# An antibody Fv against an EF-Tu/IF-2/RF-3 family GTPase

Target, an EF-Tu/IF-2/RF-3 family GTPase from Gammaproteobacteria: IPEPERAIDKPFLMPVEDVFSISGRGTVVTGRIERGVIKVGDEIEIVGIRPVQKTTVTGVEMFRKLLDQGQAGDNAGLLLRGTKLD

Starting Fv, numbered sequentially along each chain: VH: QVQLQETGGGLVQPGGSMKISCVTSGFGFKYLTSSWVRQSPGKGLEWVAEILIKLYGYTTYYAPSVKGRFTVSRDDSQNMVYLQMNNLRAEDTGIYYCAQYPLFSRGMDYWGQGTTVTVSS VL: DIVLTQTPLTLPVSPGQRATISCRASQSLLYNGENYLNWYQQKPGQPPKLLVHAASNLESGVPARFSGSGSGTDFTLTIHPVEPEDFATYYCQQSRDYPWTFGGGTKLEIK

A model of the two together, with the target as the first chain:
Amino acid sequence: IPEPERAIDKPFLMPVEDVFSISGRGTVVTGRIERGVIKVGDEIEIVGIRPVQKTTVTGVEMFRKLLDQGQAGDNAGLLLRGTKLD
Amino acid sequence: QVQLQETGGGLVQPGGSMKISCVTSGFGFKYLTSSWVRQSPGKGLEWVAEILIKLYGYTTYYAPSVKGRFTVSRDDSQNMVYLQMNNLRAEDTGIYYCAQYPLFSRGMDYWGQGTTVTVSS
Amino acid sequence: DIVLTQTPLTLPVSPGQRATISCRASQSLLYNGENYLNWYQQKPGQPPKLLVHAASNLESGVPARFSGSGSGTDFTLTIHPVEPEDFATYYCQQSRDYPWTFGGGTKLEIK
């Protein structure tokens, strides 16, 4: 019997709930990770703005702790390198 | 610029109740975890309680000295944080500060001027 | 609960000299390679002001004469050179594990 594909095994996706900037560090995006895994150092695409932007995740936070990664099911903040989101 | 102001302090008898408030002006209250920190003469600073942001389900935490007696809450639509204090004791006397910080901060970035709570007969 | 012990309790110094304040934790403040130790300055009649977060990171607007160092259980705040406006009480604080706790404070005094 085949096992169902887990959300963690799919490509990373996190719908953005909030965005704010930390002066001198970059942009923070927050949300619940729906699919995949995100690690500090990963490159991601920001979709739904024009043009599509790529950036690097420089931090992951969950429950006030800085972590190396986050995965599907987690509510997380991601720090993004130098990107300004409008 | 984030600015905090506490209100609601005063004199209360032991065993009594009091509710103090903190209003945040400026941007970004919904991104700020909010703590209550108290200070008394001779005892220094004591973290009391905090309430996390919506991202973390508004989870609350309490110091053992107040757990079961104090309740922290927030209203993001009004930029308010509250501390309901029940069954007050003399050792709860002090200046109560509202202190707030954003994601990725590991300290408390923003502080109000404090409100004084005095528990005495 | 993590206990923070600050030494000395009172530190008399003259302006222009170096001041060194120690904070020792009862348990390691490392989590995932980061130190969850912060330093605050408090002057009479004022709330605490965050100076240093994560052991060594100065807050925006804090003069370069302040520096934080240390890791794990032993941390130091250094002020060099001490200026007249630096006479205040300094607190360390940990945010590694609930409940958050503060050190007892170090009062930096003239002379």

All structures and binding outcomes here are computed, and none has been measured.

## CDR-H1, CDR-L1 and nearby contacts

Heavy-chain Y31 packs against target D18 and F20 and hydrogen-bonds to the V19 backbone, while light-chain Y31 rests on target K65 and L67. What affinity change is expected from heavy-chain Y31L with light-chain Y31W?

Prediction: A decrease, so the starting design remains the reference, the best so far. Leucine touches target D18, V19 and F20, and tryptophan spans K65 to L67. Losing the hydrogen bond and heavy-chain K30's salt bridge to target D18 may matter, but neither mutation can be blamed alone.

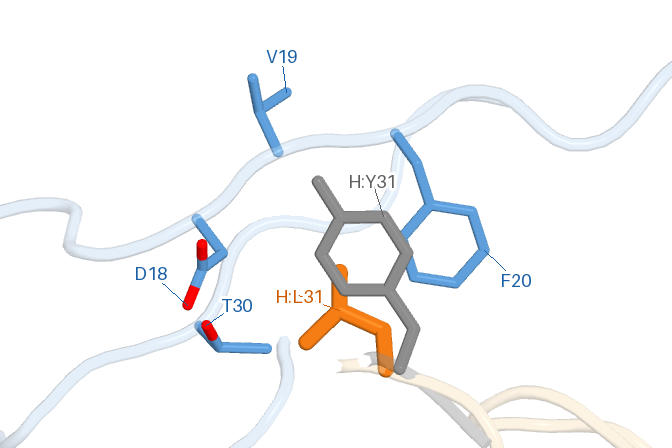
Heavy-chain Y31L, old side chain gray and new orange, with target D18, V19, F20 and T30 in blue. Throughout, dashed lines are the polar contacts of just the one model drawn; a bond that most other predictions lack is treated as absent in the text.

Does heavy-chain Y31I, replacing the same tyrosine beside target D18, V19 and F20, impair binding?

Prediction: No, binding is about the same, and the reference stays. Isoleucine contacts target F20 and I22, so hydrophobic packing may offset the missing hydrogen bond.

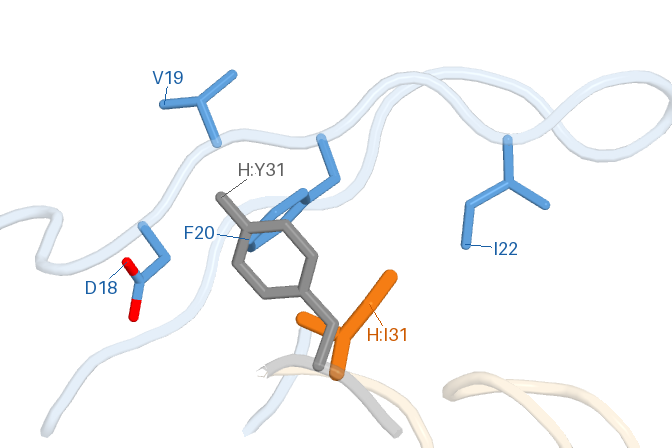
Heavy-chain Y31I with target D18, V19, F20 and I22.

Light-chain N32 hydrogen-bonds to the backbone of target L66. How would you characterise light-chain N32Y?

Prediction: Unfavourable, as binding suffers. Tyrosine lies against target L67 and D68, which apparently does not repay the lost bond.

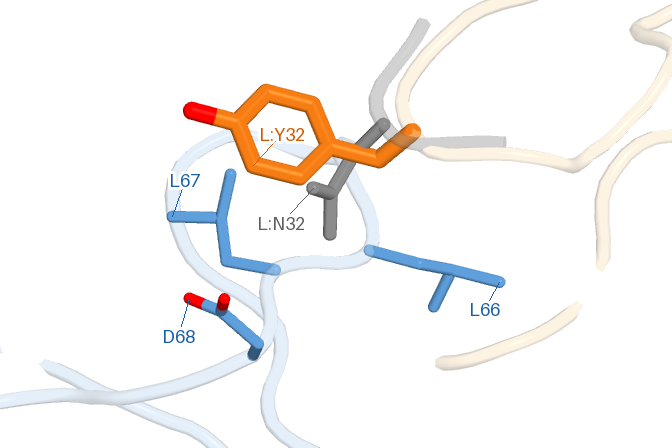
Light-chain N32Y with target L66, L67 and D68.

Heavy-chain L55 sits against target T30, G31, N75 and A76. Light-chain Y36 touches target K65 and hydrogen-bonds to the L66 backbone. What affinity change is expected from heavy-chain L55V with light-chain Y36F?

Prediction: A large decrease. The complex cannot be modelled reliably. Valine's shorter reach, phenylalanine's lack of a hydroxyl, or both could be responsible.

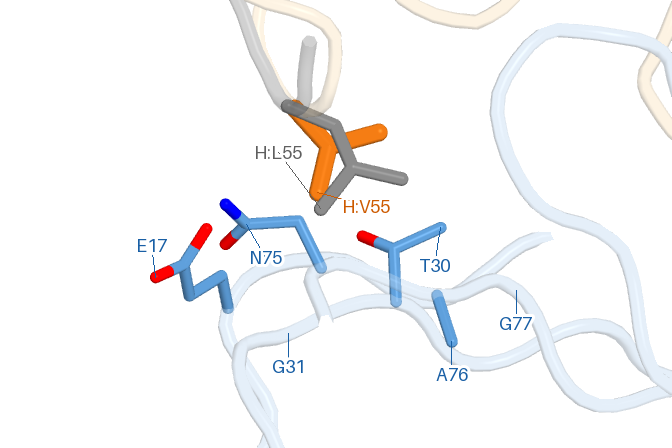
Heavy-chain L55V with target T30, G31, N75 and A76.

Does light-chain Y36D, replacing that tyrosine at target K65 and L66, impair binding?

Prediction: Yes, binding is impaired. Aspartate makes no lasting target contact. Although its charge could suit K65, it is probably too short to stand in for the ring and hydroxyl.

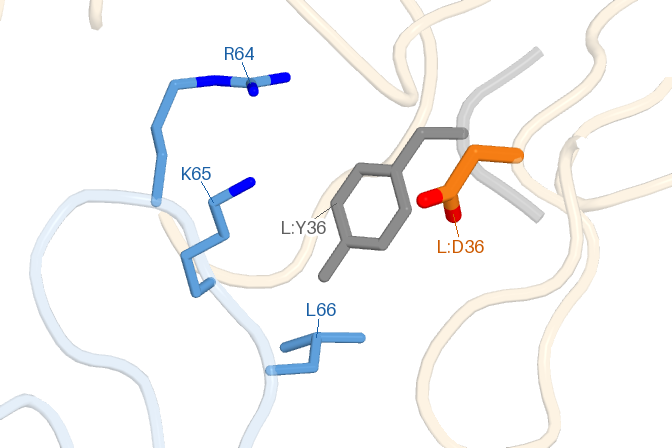
Light-chain Y36D with target R64, K65 and L66.

Return to light-chain Y31, lying on target K65 and L67. How would you describe the effect of light-chain Y31K?

Prediction: Strongly unfavourable. No dependable binding arrangement emerges. Plausibly, lysine both gives up aromatic packing and repels target K65.

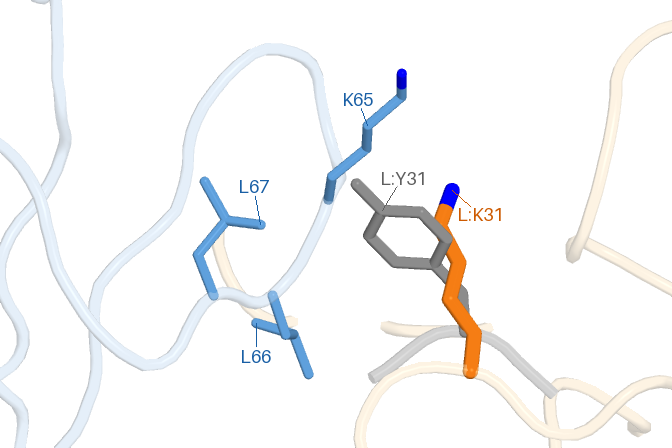
Light-chain Y31K with target K65, L66 and L67.

## CDR-H2 and CDR-H3

Heavy-chain Y101 lies against target R64 and hydrogen-bonds to it. What should heavy-chain Y101E do to affinity?

Prediction: Decrease it. Glutamate forms a salt bridge with R64, but heavy-chain S105 loses its backbone hydrogen bond to that arginine. The new pairing may not cover the cost of stripping water from a charge.

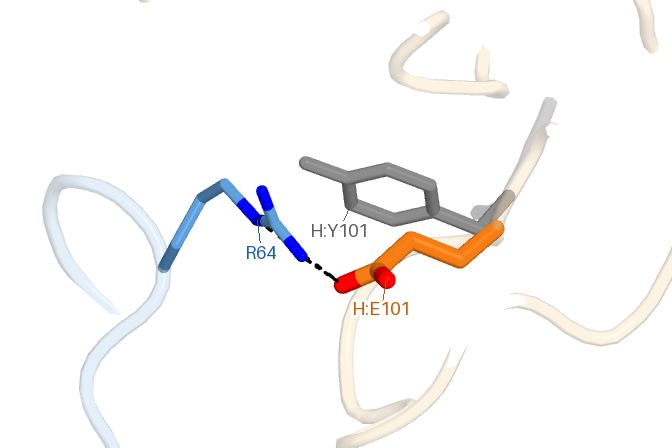
Heavy-chain Y101E with target R64.

Heavy-chain L52 contacts target F63. Does heavy-chain L52D impair binding?

Prediction: Yes, it weakens. Aspartate leaves F63 for a salt bridge with target R64, which loses its hydrogen bonds to heavy-chain Y101 and S105. Again, a salt bridge seems worth less than what it displaces.

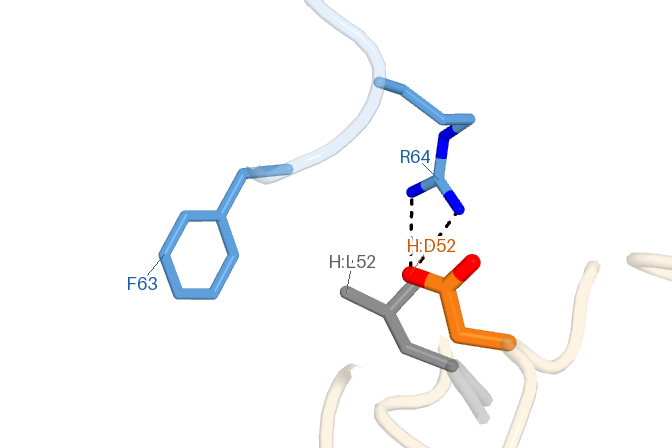
Heavy-chain L52D with target F63 and R64.

Heavy-chain F104 nestles among target I22, V28, G59 to E61, L66 and G77 to L79, its backbone bonding to E61. Light-chain N32 bonds to the target L66 backbone. How would you characterise heavy-chain F104V with light-chain N32F?

Prediction: Unfavourable by a wide margin. The Fv cannot be placed with confidence. Valine may underfill the pocket, and phenylalanine cannot make asparagine's hydrogen bond, but this variant does not separate the two.

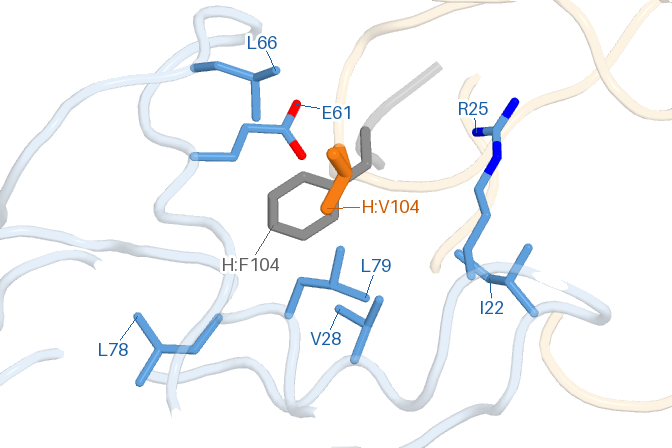
Heavy-chain F104V with target I22, V28, E61, L66 and L79.

What affinity change is expected from heavy-chain F104H alone, in that same pocket?

Prediction: A large decrease. Again there is no trustworthy model of the complex. Histidine is aromatic, but probably too polar and small for this largely hydrophobic site.

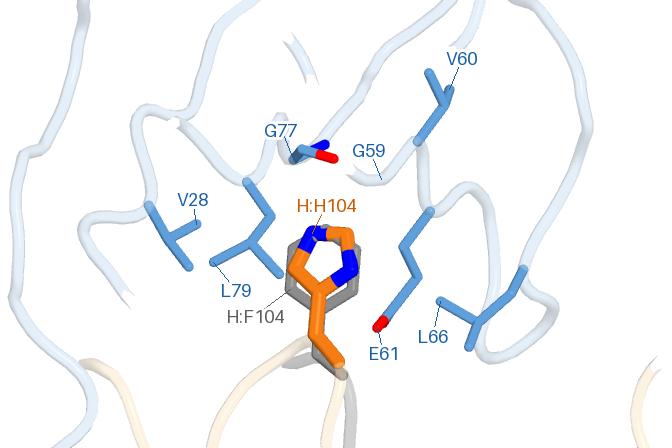
Heavy-chain F104H with target V28, V60, E61, L66 and L79.

## CDR-L3 and the heavy-chain loops

Heavy-chain Y56 contacts target M62 and F63, hydrogen-bonding to E61 and to the E61 and F63 backbones. Light-chain R96 makes a backbone hydrogen bond to target K65, with their positive charges close together. Does heavy-chain Y56N with light-chain R96L impair binding?

Prediction: No, it improves binding, and this variant becomes the reference. Asparagine retains only the F63 contact, while leucine keeps the backbone bond and packs against K65. Relief of charge repulsion is a plausible reason, though neither mutation is tested alone.

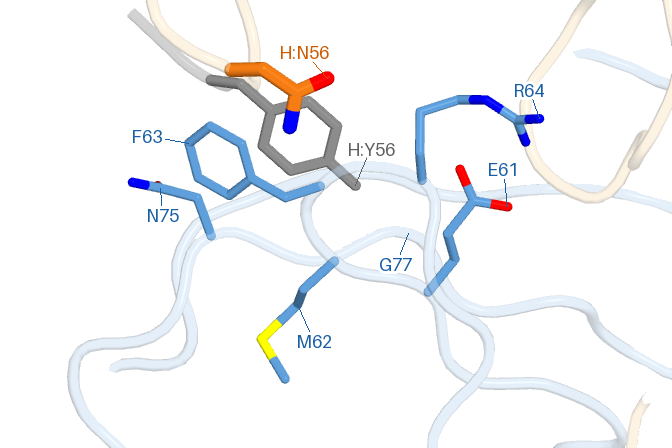
Heavy-chain Y56N with target E61, M62, F63 and R64.

In this reference, heavy-chain Y31 touches target D18 and F20 and hydrogen-bonds to D18, while light-chain W100 leans on target R64. What is the effect of heavy-chain Y31I with light-chain W100I?

Prediction: Favourable. Binding improves, and both mutations join the reference. Heavy-chain I31 keeps F20, light-chain I100 has no persistent target contact, and light-chain S95 gains a backbone hydrogen bond to R64. Removing tryptophan may let R64 settle differently. Y31I was neutral earlier, but in another background, so the credit remains uncertain.

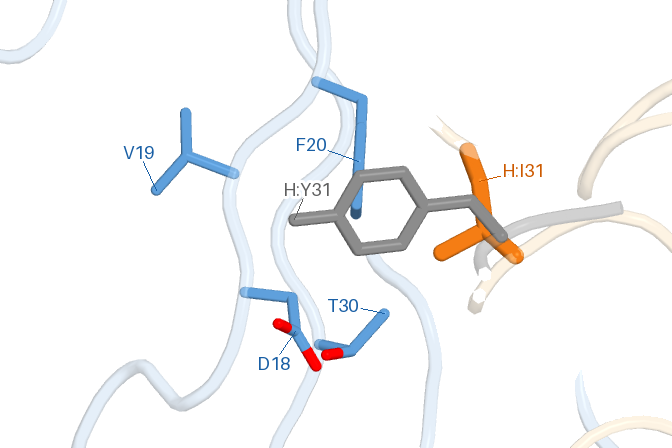
Heavy-chain Y31I with target D18, V19, F20 and T30.

Heavy-chain G28 grazes target F20, and heavy-chain L55 covers target T30, N75 and A76. What affinity change is expected from heavy-chain G28A with L55A?

Prediction: A large decrease. Heavy-chain A28 reaches F20, but A55 keeps only T30. Lost packing is the likely cause, consistent with the L55V variant, although both carry a second mutation.

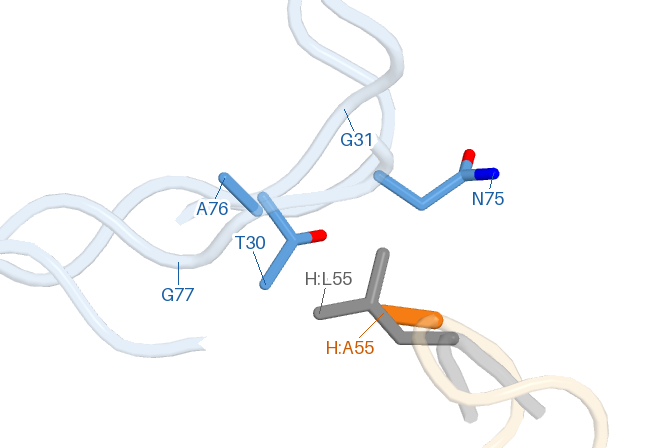
Heavy-chain L55A with target T30, G31, N75 and A76.

## The rim of the interface

Light-chain H53, a framework residue, hydrogen-bonds to target R25 in the starting design but has no stable target contact in the reference. Does light-chain H53D impair binding?

Prediction: No, binding improves, and the mutation enters the reference. Aspartate has no stable contact either, so contacts do not explain the gain. Longer-range attraction to R25 is one possibility.

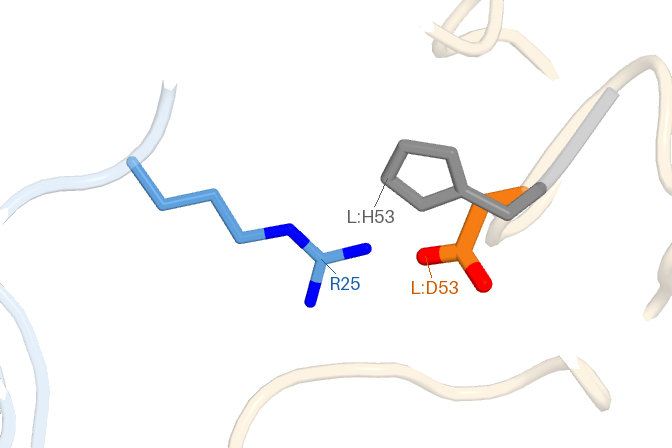
Light-chain H53D with target R25.

Light-chain G33 makes no consistent target contact, and its neighbour E34 rests on target L66. How would you characterise light-chain G33S with E34Y?

Prediction: Neutral. Binding is essentially unaltered, and the reference stays. Serine finds no regular partner, and tyrosine takes over the L66 contact.

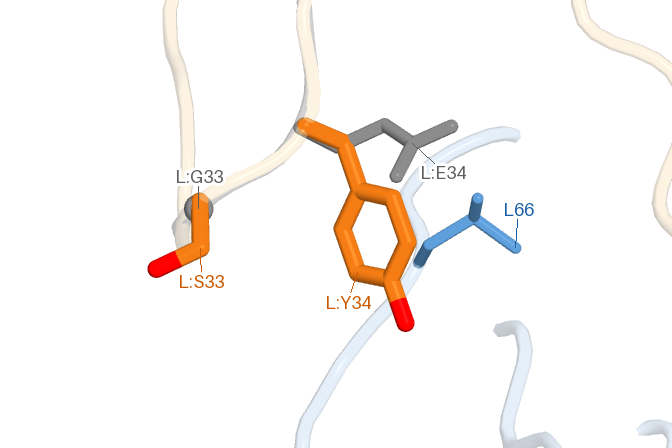
Light-chain E34Y and G33S with target L66.

What affinity change is expected from light-chain E34Y alone, at that contact with target L66?

Prediction: None to speak of, and it is not kept. Tyrosine again meets L66, while heavy-chain K30 and L55 pick up target F20 and G31, respectively. Either side chain seems adequate here.

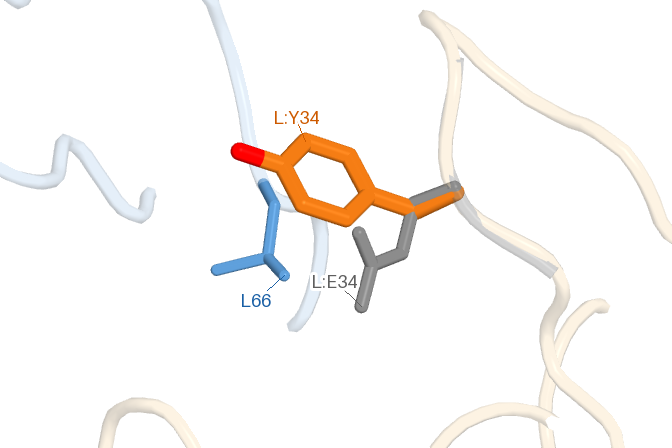
Light-chain E34Y with target L66.

Heavy-chain G28 only brushes target F20. Does heavy-chain G28L impair binding?

Prediction: No, binding is much the same, and the reference stays. Leucine packs against F20, heavy-chain K30 gains contact with F20 and a salt bridge to target D18, and heavy-chain I31 reaches target I22. These additions may be too exposed to count for much.

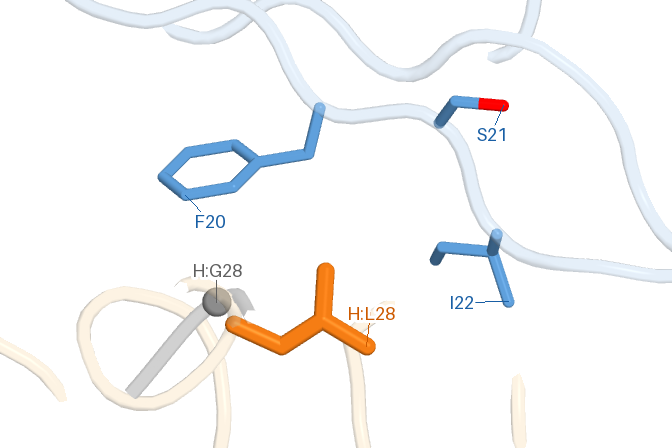
Heavy-chain G28L with target F20, S21 and I22.

## The whole interface

The best design carries heavy-chain Y31I and Y56N with light-chain H53D, R96L and W100I. It is predicted to bind far better than the starting Fv, with a confidently modelled interface.

Its sequence: VH: QVQLQETGGGLVQPGGSMKISCVTSGFGFKILTSSWVRQSPGKGLEWVAEILIKLNGYTTYYAPSVKGRFTVSRDDSQNMVYLQMNNLRAEDTGIYYCAQYPLFSRGMDYWGQGTTVTVSS VL: DIVLTQTPLTLPVSPGQRATISCRASQSLLYNGENYLNWYQQKPGQPPKLLVDAASNLESGVPARFSGSGSGTDFTLTIHPVEPEDFATYYCQQSLDYPITFGGGTKLEIK

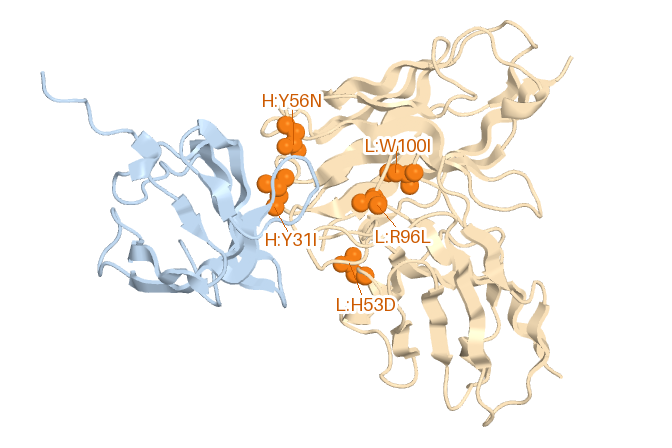
The final complex, target pale blue and binder pale orange, with side chains that differ from the start as orange spheres.

What does this target want? The predictions favour phenylalanine at heavy-chain 104, in the pocket around target V28, L66 and L79. They also favour leucine at heavy-chain 52 against target F63 and, less certainly, at heavy-chain 55 against target T30, N75 and A76. Isoleucine suffices at heavy-chain 31 beside target F20.

Along the target's R64 to L66 loop, they favour tyrosines at heavy-chain 101 and light-chain 31 and 36, with light-chain N32 and Y36 bonding to the L66 backbone. Aliphatic residues at light-chain 96 and 100 are supported only as parts of paired mutations, whereas aspartate at light-chain 53 is favoured on its own.

The predictions argue against shrinking the central hydrophobic side chains or making them polar, placing positive charge beside target K65, and trading established packing for a salt bridge to target R64.